# Designing a nanobody against a thioredoxin-like protein from Dielma fastidiosa

An aspartate sits in a loop just ahead of the Cys-Ala-Gly-Cys motif of our target, a thioredoxin-like protein from Dielma fastidiosa. The site also takes in a helix and the loop that follows it. The binder is a nanobody, and each variant is compared with the current lead, the best design so far. All structures and outcomes here are computed, and none reflects a measured affinity.

Target sequence: MKKFKLIQLNGDVCAGCAQNLPVVRQVLANRDDCDFVEIGELEEIAKIVRRYGLTHLPALVLLGNNEFIGEVHGYQPEEILAVWLDAKIEQFNRQGERA

Starting nanobody: QVQLQESGGGLVQAGGSLRLSCAASGSGGYIIPMGWYRQAPGKEREFVAGISLTGDTGYADSVKGRFTISRDNAKNTVYLQMNSLKPEDTAVYYCAVNAGSILNLPLGLESTYNYWGQGTQVTVSS

Numbering runs sequentially along each chain rather than following an antibody scheme.

At the start, the binder's Tyr30 in CDR1 hydrogen-bonds to the backbone of target Leu9 and Asn10. CDR2 and framework residue Asn73 meet the target helix, while Ser101 and Leu103 in CDR3 form backbone hydrogen bonds with target Leu57 and Thr55, respectively.

## CDR2 and the target helix

The variant p.Leu53Gly + p.Thr54Asn alters neighbouring CDR2 residues. Leu53 rests on target Leu42 and Ala46, and Thr54 on target Val49 and Arg50. Predicted binding is reduced, and the complex has no dependable pose. Glycine removes a hydrophobic side chain and asparagine is more polar than threonine, so either could suit this largely nonpolar face poorly.

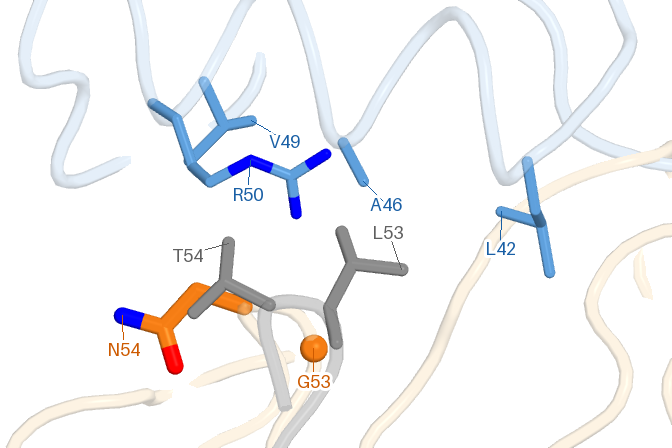
The p.Leu53Gly + p.Thr54Asn variant is laid onto the earlier pose by target Leu42, Ala46, Val49 and Arg50, with old side chains gray, new ones orange and target residues blue. Here and below, any dashes link polar atoms that lie close in one sampled model; the text counts only contacts that most of the models share.

In p.Gly29Phe + p.Thr54Trp, aromatic rings replace a CDR1 glycine that grazes target Val13 and the threonine on Val49 and Arg50. The pair is expected to hurt. The model cannot place the binder with confidence. One or both rings may be too bulky, although their effects cannot be separated.

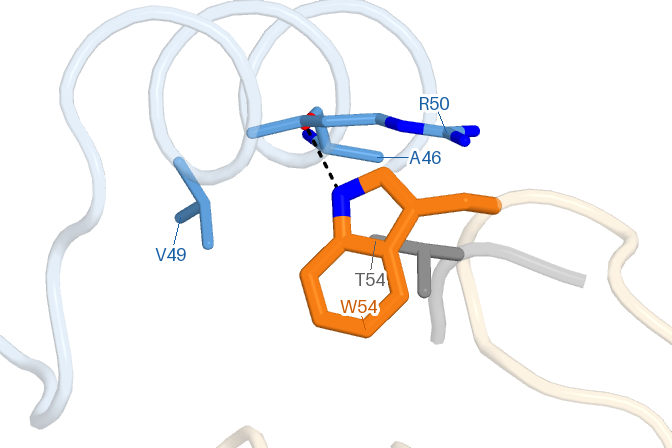
The p.Thr54Trp replacement is shown with target Ala46, Val49 and Arg50.

The same positions, one brushing Val13 and the other against the helix, change in p.Gly29Arg + p.Thr54Ile. The modelled interaction gets stronger, making this the current lead. Arg29 lies against target Gly11, Ile54 covers Ala46 as well as Val49 and Arg50, and binder Ile32 gains contact with target Leu57. Isoleucine keeps threonine's branched shape while trading its hydroxyl for hydrocarbon, which plausibly suits the helix, though Arg29 may share the credit.

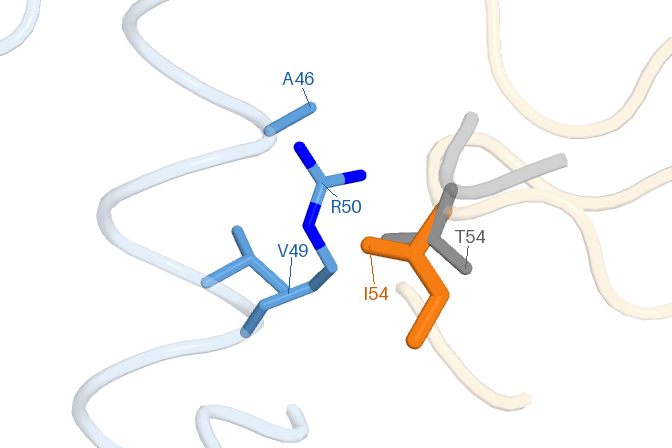
The p.Thr54Ile replacement is shown with target Ala46, Val49 and Arg50.

## Around the target's Asp12 loop

The variant p.Tyr30Lys + p.Ser101Glu changes both CDR1 and CDR3. Besides its hydrogen bonds, Tyr30 packs against target Leu9, Asn10, Gly11, Ile45 and Leu57. Ser101 touches Leu57 and pairs with its backbone. The combination is predicted to be advantageous and becomes the current lead.

Lys30 contacts target Gly11 and Leu42, donates a hydrogen bond to the Gly40 backbone, and bonds to Asp12 through its own backbone. Glu101 keeps the Leu57 pairing, reaches Gly11 and Asp12, and hydrogen-bonds to the Asp12 backbone. Binder Arg29 now forms a salt bridge with Asp12, while Ile32 and Ile102 lose their packing on target Leu57 and His56. The new polar network probably outweighs these losses and the like charges of Glu101 and Asp12.

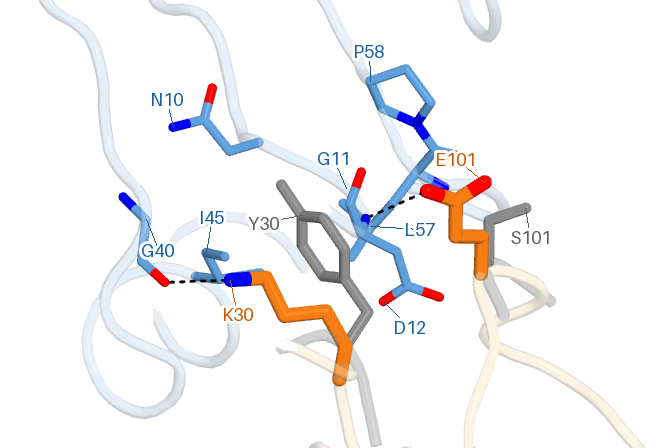
The p.Tyr30Lys + p.Ser101Glu pair is shown among target Asn10, Gly11, Asp12, Gly40, Ile45 and Leu57.

With p.Glu101Leu, a nonpolar side chain replaces the glutamate that touches target Gly11, Asp12 and Leu57. Predicted binding is greatly reduced, and no reliable pose emerges. Leucine removes the like charge, but its side chain cannot accept a hydrogen bond. A polar group, as in serine or glutamate, seems to suit this position better.

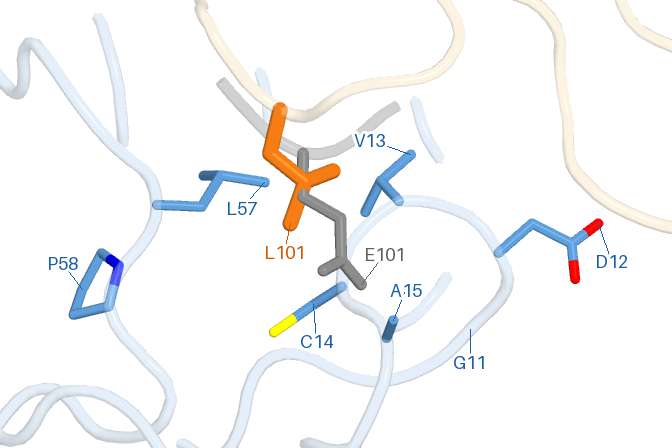
The p.Glu101Leu replacement is shown near target Gly11, Asp12, Val13 and Leu57.

## CDR3 beside His56, and CDR1

In p.Ile31Val + p.Ile102Gln, both original residues are peripheral: Ile31 skims target Leu42, and Ile102 skims target Thr55 and His56. The modelled interaction gets much weaker. Val31 still only grazes Leu42 and Gln102 packs on His56, but binder Lys30 and Glu101 lose their hydrogen bonds to Asp12, and Glu101 its packing there. Each replacement adjoins one of those residues, so either might shift a loop.

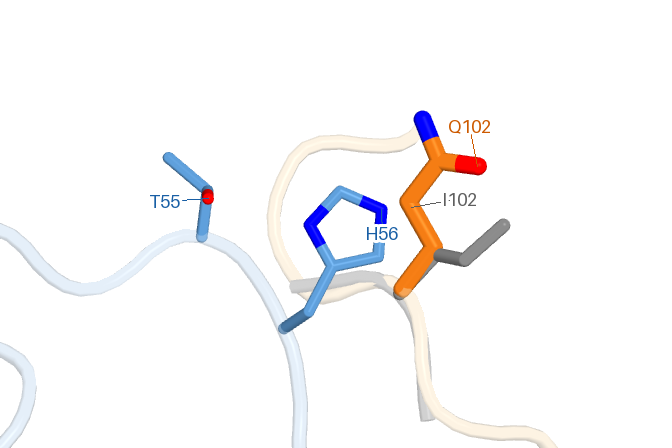
The p.Ile102Gln replacement is shown beside target Thr55 and His56.

The variant p.Ile32Thr + p.Ile102Gln changes a CDR1 isoleucine with no steady target contact, along with the one brushing Thr55 and His56. It is predicted to be severely damaging. The binder's placement becomes uncertain, leaving no contacts to interpret. Both replacements add polarity where hydrocarbon may support the loops.

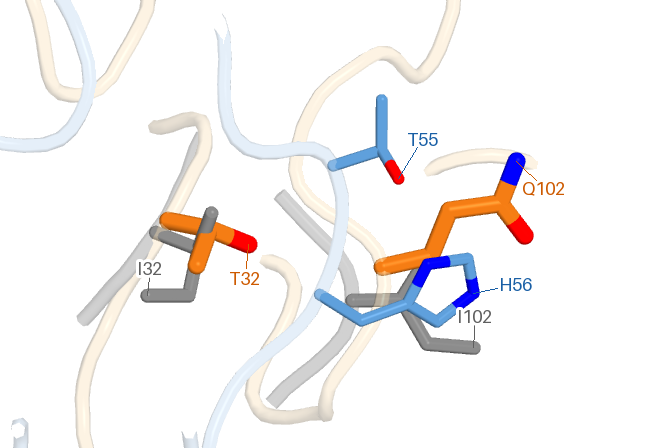
The p.Ile32Thr + p.Ile102Gln variant is shown with target Thr55 and His56.

Both replacements in p.Ile102Gln + p.Leu105Arg lie in CDR3, where Ile102 lightly touches Thr55 and His56 and Leu105 has no lasting hold on the target. Together they are expected to hurt badly. Gln102 packs on His56 and Arg105 makes no steady contact, which does not explain the loss.

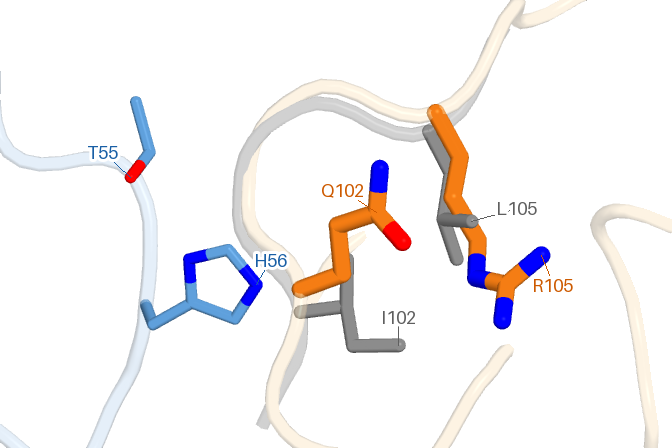
The p.Ile102Gln + p.Leu105Arg variant is shown with target Thr55 and His56.

## The Asp12 loop, the helix and the Thr55 loop

The replacement p.Gly100Phe puts a ring on a CDR3 glycine that only just reaches target Asp12. Predicted binding is sharply reduced, and the model settles on no clear arrangement. There may be no room for the ring, or the loop may need a backbone conformation that glycine adopts easily.

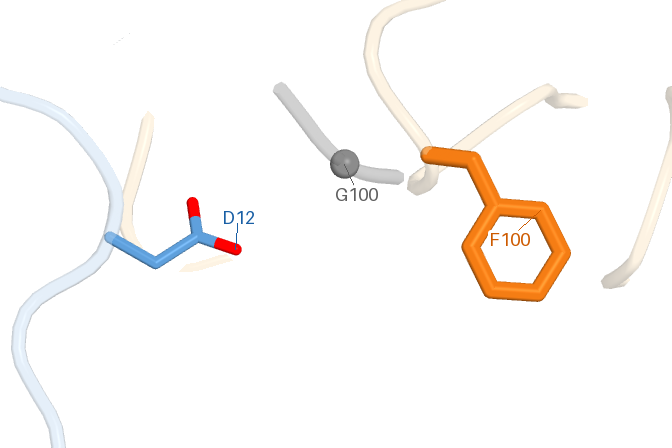
The p.Gly100Phe variant is laid onto the earlier pose near target Asp12.

In p.Arg29Gln + p.Leu53Tyr, the outgoing arginine forms the salt bridge with target Asp12, and the leucine packs on target Leu42 and Ala46. The modelled interaction gets far weaker, with no trustworthy pose. Neutral glutamine cannot form a salt bridge, and tyrosine may crowd the helix. Either could be responsible.

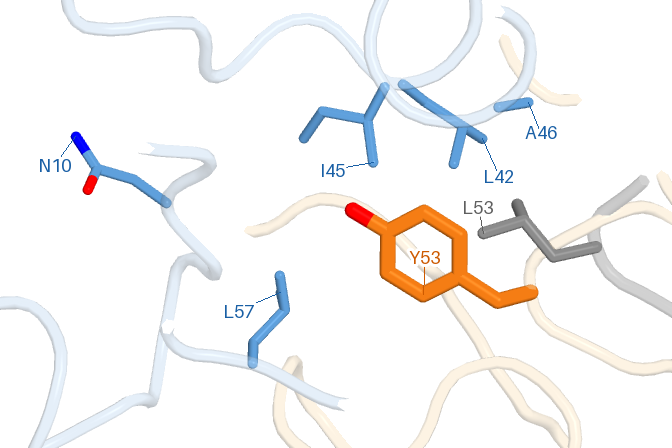
The p.Leu53Tyr replacement is shown with target Asn10, Leu42, Ile45, Ala46 and Leu57.

Next comes p.Ile54Asp + p.Leu103Gln. Ile54 packs on target Val49 and Arg50, with a backbone hydrogen bond to the latter. Leu103 lies against target Val49, Leu54, Thr55, His56 and Leu57 and pairs with the Thr55 backbone. This variant is predicted to be highly damaging, and its docking is unresolved. Aspartate might seem a partner for Arg50, but both replacements put polar groups against nonpolar surface, probably costing packing and making it harder to shed water.

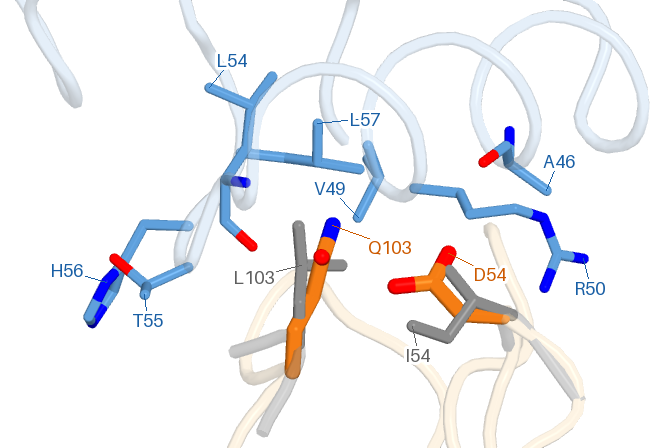
The p.Ile54Asp + p.Leu103Gln variant is laid onto the earlier pose by target Val49, Arg50, Leu54, Thr55, His56 and Leu57.

## The margins of CDR3 and CDR1

Taken alone, p.Leu105Arg changes a CDR3 residue that makes no steady target contact. Predicted binding is improved, and the variant becomes the current lead. Arg105 has no steady partner either, so contacts do not explain the gain. The result does suggest that Gln102 drove the loss in p.Ile102Gln + p.Leu105Arg.

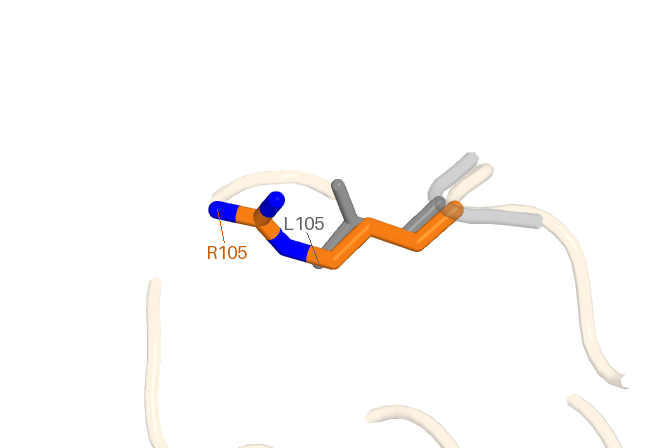
The p.Leu105Arg replacement is shown, with no target residue close enough to draw.

The pair p.Ile31Val + p.Ile102Gln returns with Arg105 in place. Ile31 grazes target Leu42, and Ile102 now packs on target His56. The variant is expected to hurt substantially. The new residues keep those contacts, but binder Glu101 moves away from target Gly11 and Asp12 and loses its hydrogen bond to the Asp12 backbone. The effect again appears to pass through a neighbour.

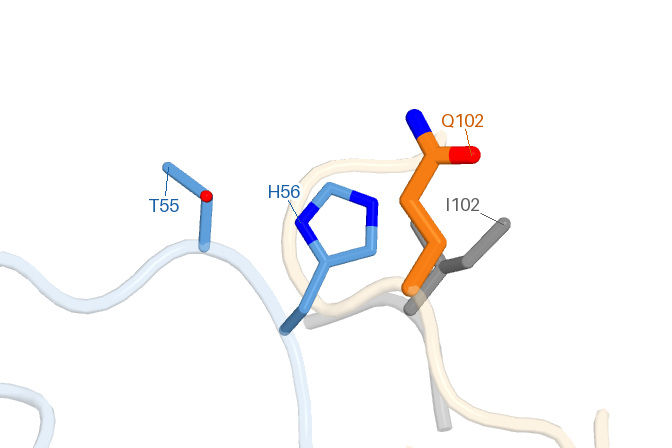
The p.Ile102Gln replacement is shown next to target Thr55 and His56.

The replacement p.Pro33Ile removes a CDR1 proline that has no persistent target contact. The modelled interaction gets weaker. Ile33 also stays off the target, and although binder Lys30 gains packing on Leu57, it loses Gly11 and its backbone bond to Asp12. The Arg29 salt bridge disappears too. Proline restricts the backbone, so it may hold these residues in position.

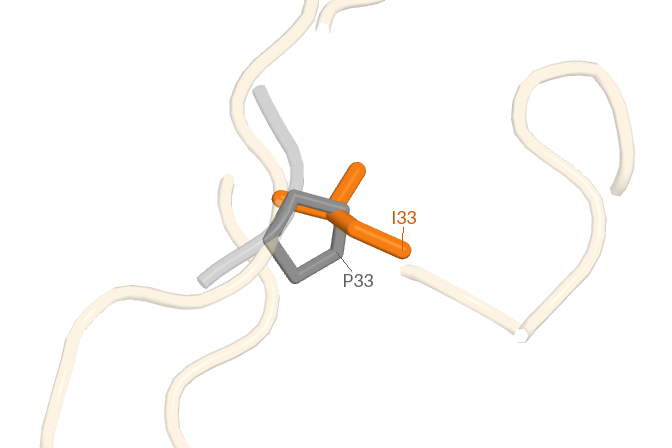
The p.Pro33Ile replacement is shown, with no target residue within drawing range.

The current lead also receives p.Ile32Thr + p.Ile102Gln, with Ile32 making no steady contact and Ile102 resting on target His56. Predicted binding is much reduced. Thr32 finds no stable partner and Gln102 stays on His56, while binder Glu101 loses its Gly11 packing and its bond to the Asp12 backbone. The same losses with Val31 point toward the shared glutamine, without clearing Thr32.

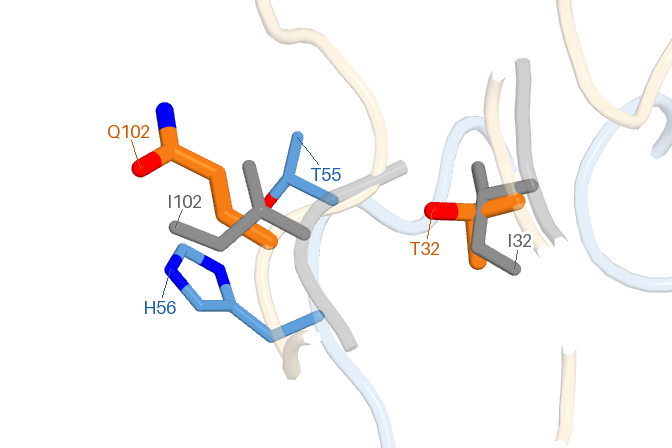
The p.Ile32Thr + p.Ile102Gln variant is shown beside target Thr55 and His56.

By itself, p.Ile31Val trims a methyl group from the CDR1 residue that skims target Leu42. It is predicted to be strongly damaging. Val31 touches Leu42 just as lightly, and binder Glu101 loses its packing on Asp12, a small change that hardly explains so large an effect. Gln102 therefore cannot take sole blame for the variants that also carry Val31.

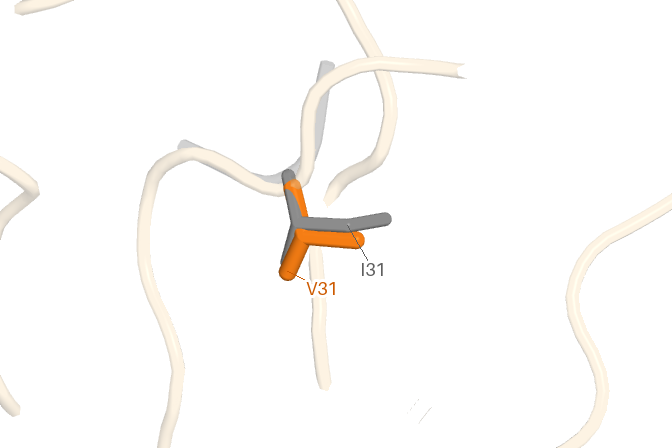
The p.Ile31Val replacement is shown, with no target residue near enough to include.

## What the target wants from a binder

The best design carries p.Gly29Arg + p.Tyr30Lys + p.Thr54Ile + p.Ser101Glu + p.Leu105Arg. Its predicted binding is greatly improved over the start, and the modelled interface is moderately confident.

Final nanobody: QVQLQESGGGLVQAGGSLRLSCAASGSGRKIIPMGWYRQAPGKEREFVAGISLIGDTGYADSVKGRFTISRDNAKNTVYLQMNSLKPEDTAVYYCAVNAGEILNRPLGLESTYNYWGQGTQVTVSS

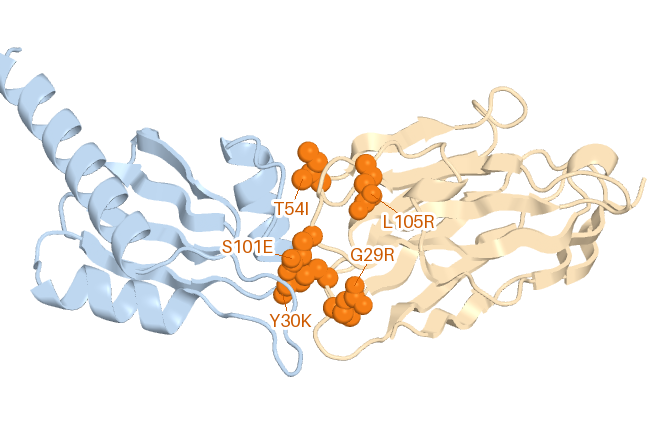
The final complex shows the target in pale blue and the binder in pale orange, with side chains that differ from the start as orange spheres.

Around target Asp12, the predictions favor a polar network: binder Arg29 for the salt bridge, with Lys30 and Glu101 for hydrogen bonds to the target backbone. On the helix, they favor medium-sized aliphatic side chains, Leu53 and Ile54, against target Leu42, Ala46, Val49 and Arg50. Along the loop from target Leu54 to Leu57, they favor hydrophobic Leu103 and the backbone pairing of binder positions 101 and 103.

At the margins, the predictions favor keeping binder Ile31, Pro33 and Gly100, and using arginine at 105, although none has much direct contact. They argue against leucine at 101 and, with less certainty because these were tried only in combination, against aromatic rings at 29, 53 or 54, glycine at 53, and polar replacements at 32, 54, 102 or 103.